# Variants of a minibinder against a Bacillales NYN domain protein

The binder covers a surface of a Bacillales NYN domain-containing protein formed mainly by an N-terminal helix and by helical and strand segments near the C-terminus. Exposed hydrophobic side chains and backbone groups lie there among charged residues. The binder has 93 residues in three helices, with a long, acidic loop between the second and third.

Target sequence: MKKTAILVDEMNVIQQLRRLGIHGFNPWNAFYQALQRWNGDKKGVKAFYCANVPKEDAEHEKRNNFFEGLINHNIKVSVGTVVYDSNSRRIAKGVDVALALDIVEHARSGVQDIFICTGDADVVPAIIRAQELGSRVHVVVSRAIPAKNITLAADSVVRLEDILETMPPHRIKYFAKERVS

Starting binder: SPSPEELFGLLLDAIGLQYRLWAKDHGITDPSIEDQKEFVRNIIAYLERKAASGTTSFSFGDDDDDEESEEDRELREEFLAAAQARLAALEAQ

The two are predicted to dock like this:
């Protein structure tokens, strides 16, 4: 029986990491491992909620290769669609819905602890439903964003900064990693 | 969205986090003021290189060097201002 689920909203977490001067992990599985250690080394589901750019975009195949790397670490990858707004900003479609459905499905499947890495309050109804189904819901979010509605809904709040402090530094892609002589 | 003062304070806290990661990565357990200045100068140098190239440090969950968006540029400029203020404070000691 799976005791935990760790669910990562890529674009939301990347926005949080940006404010910390971090542009990713080497590899993303290191972040999941840090959360597993934080939760007493309990095994469970690892999932990544993301989007790909249109097939015409030069980055499309690079994104697919990135997703294959996640799959090779036994991370479920749920892929939505990138569209562009009027300011040419990338918007992920289908990501929040997939995440919300999976939160509820894991709770129905008897997962005891669900870790949700997002500050987006749109999933709050799924959090509440998972709690009604008997799951404890832990929201992983940086101190650098307000995220009041989602943190108030959760059973606990895990600060992204605290997880980062437990990780080997070489697994974190931060700005001034190399010394300048 | 935080106020400008709140954002500046949060970016100073982020520089502190990056310093702790950097110190650990380099085996520094008792950092001097000069170690702190070296670190902050590394952040400034990195951000200035990205400004010169016009590429973002913030891409899709990977280290791609995509073209810098306006939002990316604004964050980089705020980070640079925070780093410069931190360096000035360290130099005044």
């Amino acid at each position: 029986m799976k005791k935990t689920a760790i669910l990562v909203d890529e674009m939301n977490v990347i926005q949080q990491l940006r404010r910390l001067g971090i542009h990713g992990f080497n590899p993303w599985n290191a972040f999941y491992q840090a959360l597993q250690r934080w939760n007493g080394d309990k095994k469970g589901v690892k999932a990544f909620y993301c989007a790909n750019v249109p097939k015409e975009d030069a980055e499309h195949e690079k994104r697919n290769n990135f997703f294959e790397g996640l799959i090779n670490h036994n991370i479920k990858v749920s892929v939505g669609t990138v569209v562009y707004d009027s300011n040419s900003r990338r918007i992920a479609k289908g990501v929040d819905v997939a995440l919300a459905l999976d939160i509820v499905e894991h709770a129905r499947s008897g997962v005891q602890d669900i870790f949700i890495c997002t500050g987006d309050a749109d999933v709050v109804p799924a959090i509440i439903r998972a709690q009604e189904l008997g799951s404890r819901v832990h929201v992983v979010v940086s101190r650098a964003i307000p995220a009041k509605n989602i943190t108030l809904a959760a059973d606990s709040v895990v600060r992204l900064e605290d997880i980062l402090e437990t990780m080997p530094p070489h697994r974190i892609k931060y700005f001034a990693k190399e010394r300048v002589s | 969205s935080p106020s400008p003062e709140e954002l500046f304070g949060l970016l100073l806290d982020a520089i502190g986090l990056q310093y702790r990661l950097w110190a650990k990565d380099h085996g520094i357990t008792d950092p001097s003021i000069e170690d702190q200045k070296e670190f902050v100068r590394n952040i400034i140098a990195y951000l200035e290189r990205k400004a010169a190239s016009g590429t973002t440090s913030f891409s899709f969950g990977d280290d791609d060097d995509d073209e810098e968006s306006e939002e990316d540029r604004e964050l980089r400029e705020e980070f640079l201002a925070a780093a410069q203020a931190r360096l000035a404070a360290l130099e005044a000691q």

All structures and outcomes here are computed from models of the interface, not measured. Each mutant is made from the template, the best design so far, and compared with it. Replacements are always in the binder, and the partners they touch belong to the target.

1. Asp64→Gln changes a residue of the long loop that has no stable partner. Predicted affinity rises, and the mutant becomes the template. Gln64 lies against target Glu59 and Lys62, while binder Asp62 switches its salt bridge from Lys173 to Arg63. Removing a negative charge near Glu59 may help in this arrangement of the loop.

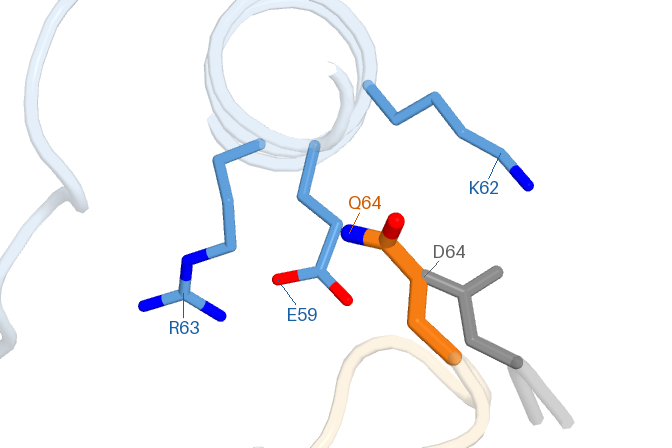
Asp64→Gln, with the old side chain gray, the new one orange, and target Glu59, Lys62 and Arg63 blue. Here and below, any dashes link polar atoms that lie close in one sampled model; the text counts only contacts that most of the models share.

2. Tyr46→Leu/Leu75→Glu alters a helix 2 ring resting on target Phe175 and a helix 3 leucine against Arg18 and Arg19. The result is a large predicted loss. Leu46 reaches Phe175, Ala176, Glu178 and Val180, and Glu75 pairs with Arg18, but binder Trp22 leaves Tyr174 and binder Phe79 leaves Leu20 and Gly21. Disturbed aromatic packing may outweigh the new contacts.

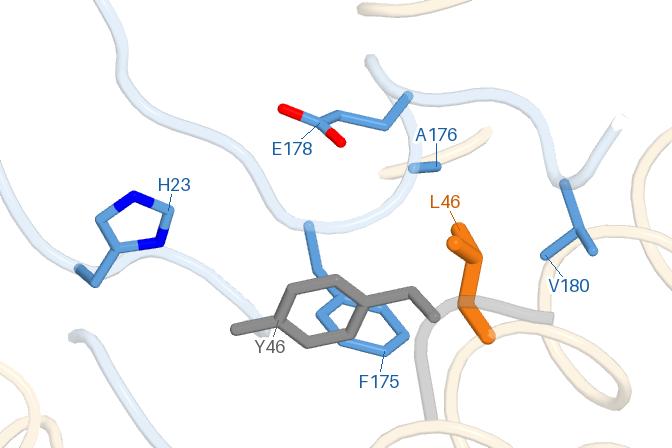
Tyr46→Leu beside target Phe175, Ala176, Glu178 and Val180.

3. Phe58→Asp/Gln64→Tyr replaces two loop residues, the first touching target Arg18, His23 and Phe175, the second Glu59 and Lys62. The mutant ranks far lower and cannot be placed reliably on the target. Exchanging a packed ring for a carboxylate is a plausible cause, though the two replacements are not separated.

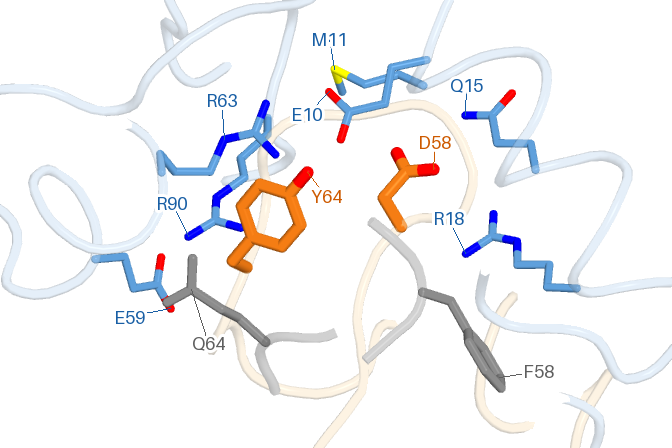
Phe58→Asp/Gln64→Tyr laid onto the template's pose, near target Arg18, Glu59 and Arg63.

4. Asp63→Gly removes a loop side chain that forms a salt bridge with target Lys173. Predicted affinity is essentially unchanged, and the template stays. Gly63 only grazes Lys173, and binder Ser57 picks up His23. The bridge seems to be worth little, as is common for ion pairs on flexible loops.

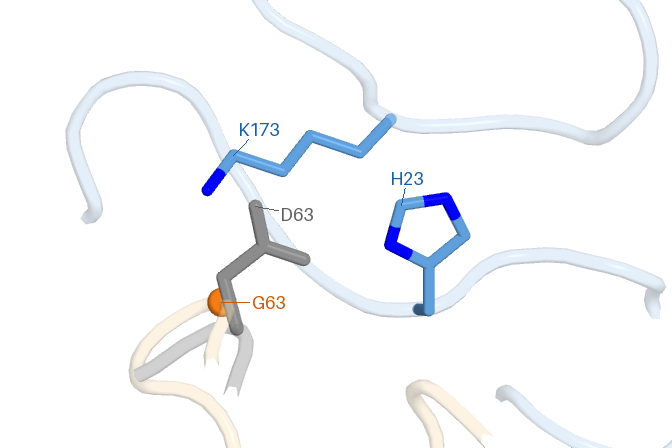
Asp63→Gly with target His23 and Lys173.

5. Asn42→Ile changes a helix 2 residue in marginal contact with target Ala176 and Arg179. Predicted affinity falls sharply, and the model finds no convincing binding mode. Such light contacts do not explain the loss, although a branched, nonpolar side chain may fit poorly beside the target's backbone.

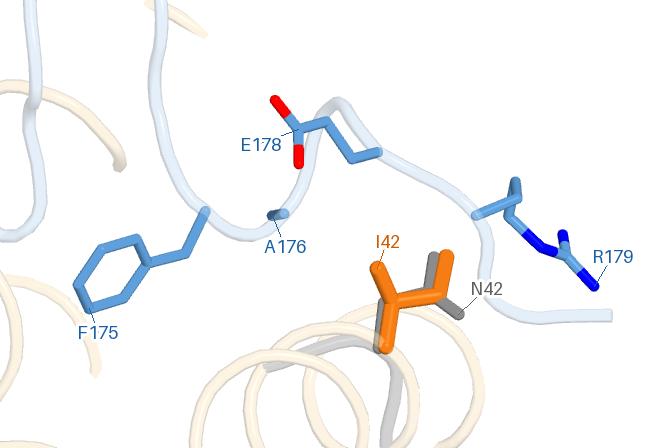
Asn42→Ile superimposed on the template's pose, near target Phe175, Ala176 and Arg179.

6. Tyr19→Ile/Ser57→Ala combines a helix 1 position lacking a steady partner with a loop position that brushes target His23. The pair comes out ahead in the prediction and is carried forward. Neither new side chain makes a firm contact, but binder Gln18 gains a hydrogen bond to the Gly21 backbone, and binder Phe39 and Phe60 meet Tyr174 and Ile14, respectively. The benefit is probably indirect and cannot be assigned to either replacement.

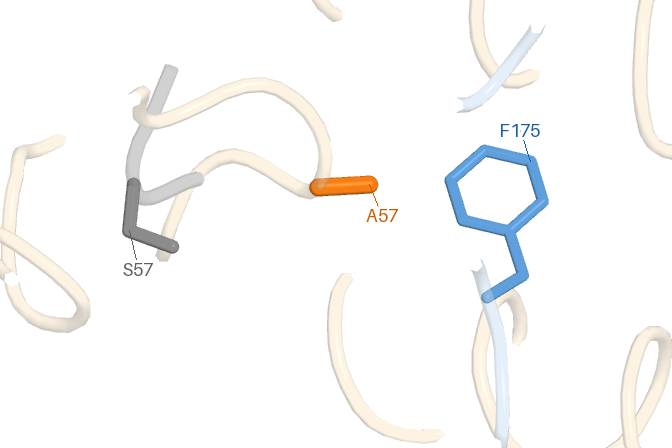
Ser57→Ala near target Phe175, with the previous binder laid onto the new pose.

7. Phe39→Ala takes away the helix 2 ring that now touches target Tyr174. This brings a predicted gain, and Ala39 joins the template. The alanine hardly reaches target Ala176, but binder Gln18 and Asn42 gain hydrogen bonds to that residue's backbone, and binder Trp22 moves onto it from Tyr174. Less bulk apparently lets this target segment settle against the two helices.

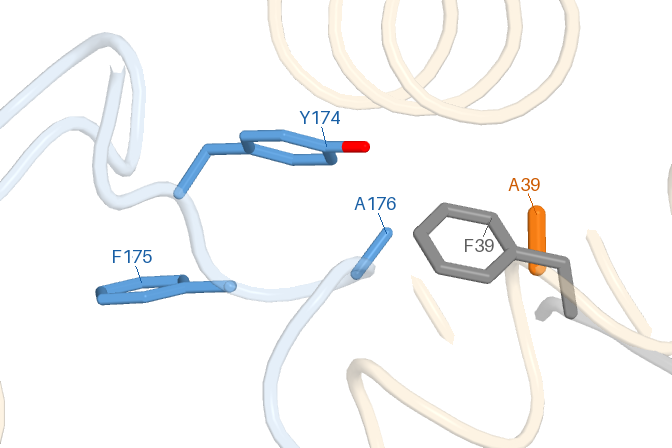
Phe39→Ala beside target Tyr174, Phe175 and Ala176.

8. Ala14→Ile/Gln18→Arg falls in helix 1, where Ala14 sits on target Leu20 and Gln18 hydrogen-bonds to the backbone of Leu20, Gly21, Phe175 and Ala176. The mutant comes out far behind in the prediction, with its position on the target uncertain. Arginine cannot both donate and accept hydrogen bonds as the amide does, and isoleucine may crowd Leu20; either could be responsible.

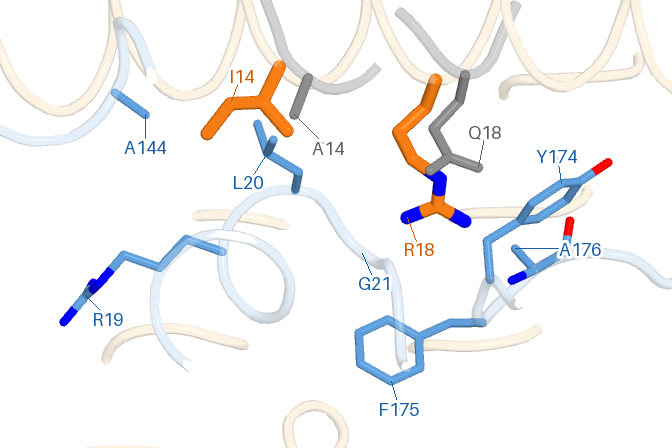
Ala14→Ile/Gln18→Arg among target Leu20, Gly21, Phe175 and Ala176.

9. Leu75→Glu, now alone, replaces the leucine lying along target Arg18. It ranks level with the template and is not kept. Glu75 forms a salt bridge with the same arginine, apparently an even trade for the packing. This points to Tyr46→Leu, or the combination, as the trouble in mutant 2, although the template has since changed.

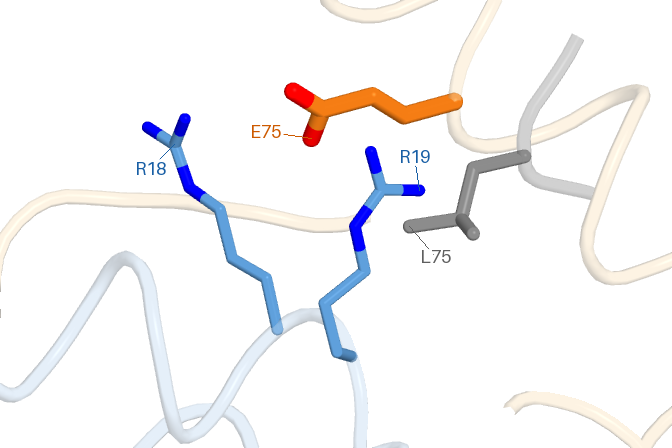
Leu75→Glu with target Arg18 and Arg19.

10. Lys24→Tyr/Asp25→Trp alters two helix 1 residues against target Pro169. Lys24 also hydrogen-bonds to the backbone of Glu165 and Met167, and Asp25 to Tyr174. The predicted loss is large. Tyr24 retains only Pro169, Trp25 lies on Lys177, and binder Leu17 loses Leu20 and Glu165. The rings probably cost both the polar anchoring and the close seating of the helix.

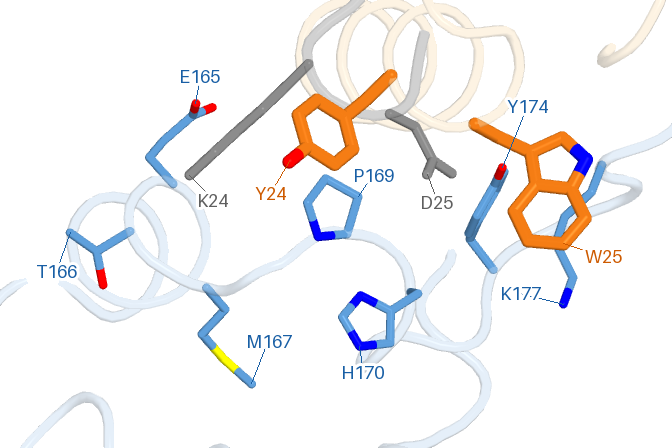
Lys24→Tyr/Asp25→Trp near target Glu165, Met167, Pro169, Tyr174 and Lys177.

11. Pro2→Tyr/Gln64→Met changes a proline on target Arg19 and a glutamine that by now only skims His23. Predicted affinity holds steady, so the template is retained. Tyr2 hydrogen-bonds to the backbone of Arg143 and Ile145 and lies along Ala144 to Pro146, while Met64 has no lasting partner. The cost of ordering a mobile terminus may offset the added contacts.

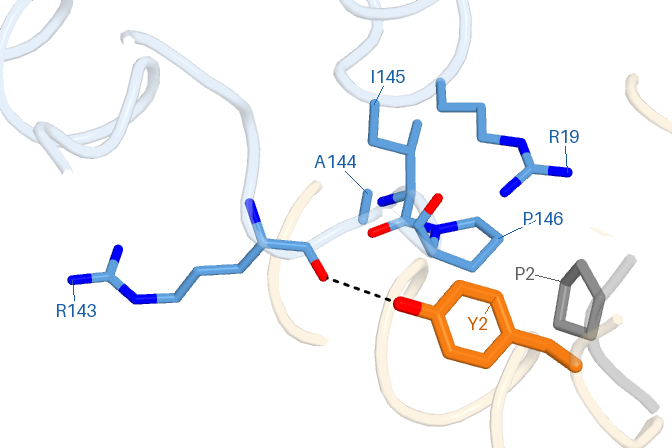
Pro2→Tyr with target Arg19 and the stretch from Arg143 to Pro146.

12. Glu71→Trp replaces a helix 3 carboxylate paired with target Arg18. There is no clear predicted gain or loss, and the template stands. Trp71 makes only glancing contact with Arg18 and Arg89. Binder Asp72 also pairs with Arg18 in the template, which may make this bridge dispensable.

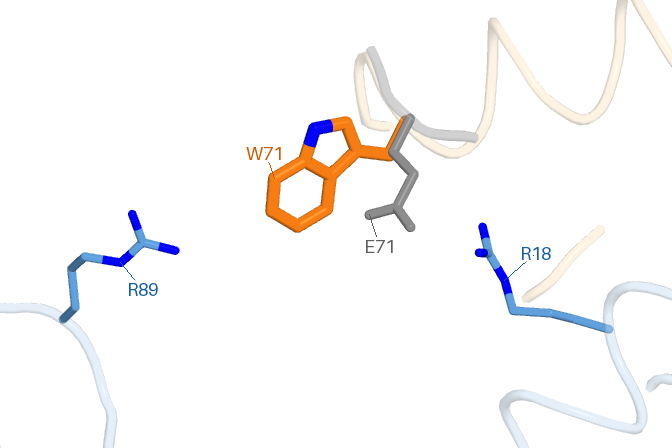
Glu71→Trp beside target Arg18 and Arg89.

13. Tyr46→Phe/Gly61→Ser changes the ring on target Phe175 and Glu178, along with a loop glycine that shares a backbone hydrogen bond with His23. The mutant ranks about the same and is set aside. Phe46 keeps both partners, whereas Ser61 loses its hold on the target. The tyrosine hydroxyl and the loop's hydrogen bond both appear expendable.

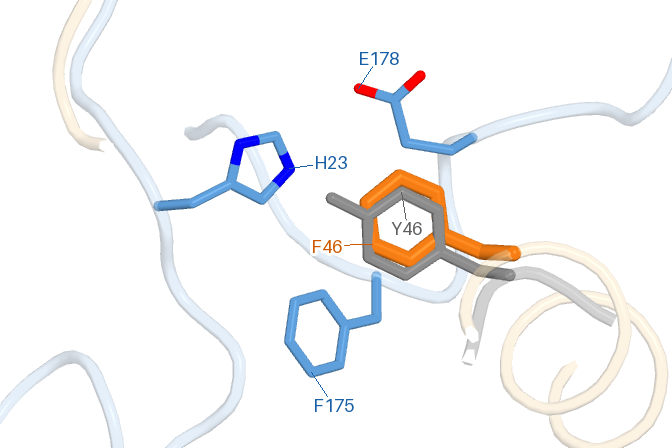
Tyr46→Phe with target His23, Phe175 and Glu178.

14. Gln64→Asp restores the starting residue where glutamine lightly touches target His23. Predicted affinity scarcely moves, and Gln64 stays. Asp64 again has no stable contact. The advantage seen in mutant 1 may have depended on the earlier loop arrangement, which put this position next to target Glu59.

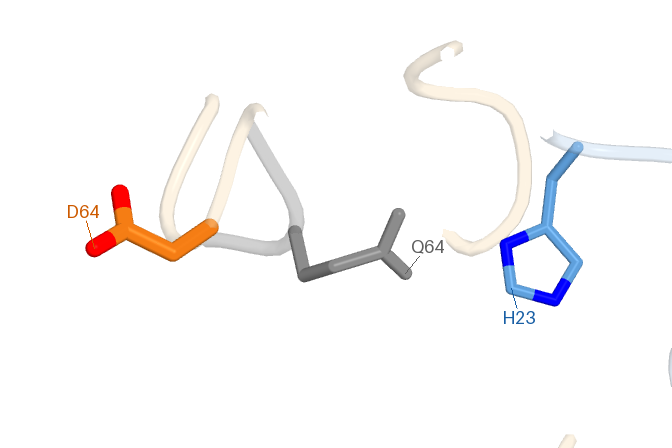
Gln64→Asp near target His23.

15. Trp22→Gln/Asn42→Glu replaces two residues that press on target Ala176 from helices 1 and 2, with Asn42 also bonding to its backbone. Predicted affinity drops steeply, and no dependable complex emerges. Together with mutant 5, this suggests that position 42 needs a small, neutral, polar side chain, but losing the tryptophan could matter as much.

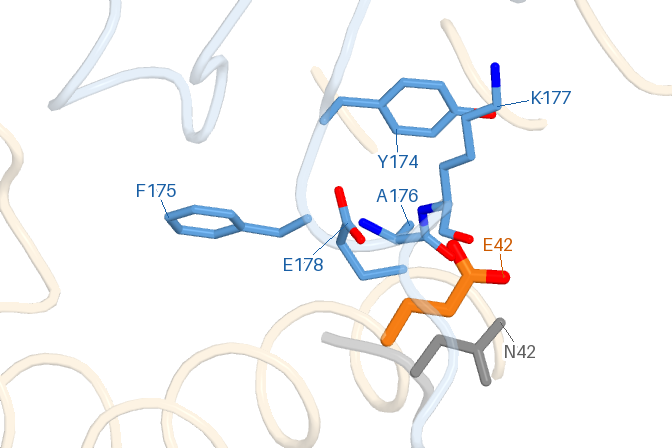
Asn42→Glu laid onto the template's pose, beside target Tyr174 to Glu178.

16. Gly61→Tyr puts a ring on the loop residue whose backbone bonds to target His23. The prediction is effectively a tie, leaving the template in place. Tyr61 hydrogen-bonds to Glu10 and Trp28 and nestles against Ile14 and Phe66. These contacts may simply compensate for the lost backbone bond and glycine's flexibility.

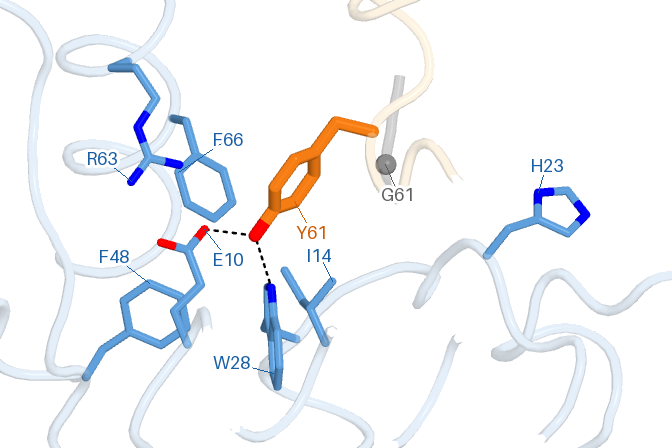
Gly61→Tyr among target Glu10, Ile14, His23, Trp28 and Phe66.

17. Phe79→Tyr adds a hydroxyl to the helix 3 ring covering target Leu20, Gly21 and Phe175. It ranks alongside the template and is not adopted. Tyr79 stays on Gly21 and Phe175 and hydrogen-bonds to the backbone of Leu20 and Gly21. Those bonds may only repay the cost of stripping water from the hydroxyl.

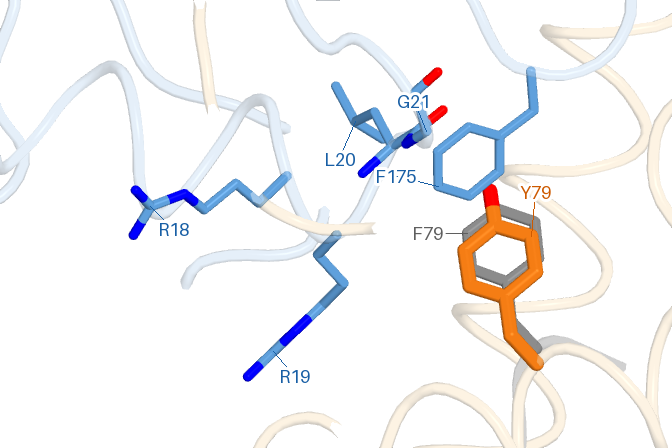
Phe79→Tyr with target Leu20, Gly21 and Phe175.

The best design overall is mutant 7, which carries Tyr19→Ile/Phe39→Ala/Ser57→Ala/Asp64→Gln. It ranks far higher than the start, and its interface is predicted with confidence.

Final binder: SPSPEELFGLLLDAIGLQIRLWAKDHGITDPSIEDQKEAVRNIIAYLERKAASGTTAFSFGDDQDDEESEEDRELREEFLAAAQARLAALEAQ

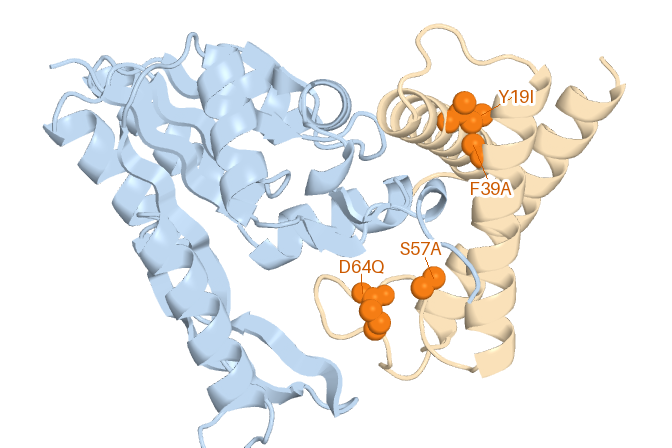
The final complex, with the target pale blue, the binder pale orange and the side chains that differ from the start as orange spheres.

The predictions favor a binder that satisfies the target's exposed backbone with well-placed polar side chains. Binder Gln18 bridges target Leu20 and Gly21 to Phe175 and Ala176, and binder Asn42 adds a second amide at Ala176. Binder Lys24 and Asp25 hold the edge around target Glu165, Met167 and Tyr174. Of these four binder positions, only 42 is tested alone, so the case for the others rests on contacts and paired replacements.

Around this polar center, the models favor nonpolar packing. Binder rings at 46, 58 and 79 surround target Phe175, with phenylalanine or tyrosine acceptable at 46 and 79. Binder Ala14 and Leu17 cover target Leu20, and binder Trp22 rests on Ala176. At binder position 39, a small side chain is preferred, probably because it leaves room for the target.

The changes to avoid are those that accompany large predicted losses: isoleucine at binder position 42 and, with less certain individual blame, charge at 18, 42 or 58, bulk at 14, 24 or 25, and removal of the ring at 22 or 46. Binder positions 2, 61, 63, 71 and 75 tolerate quite different side chains, and added contacts there bring no clear rise in predicted affinity.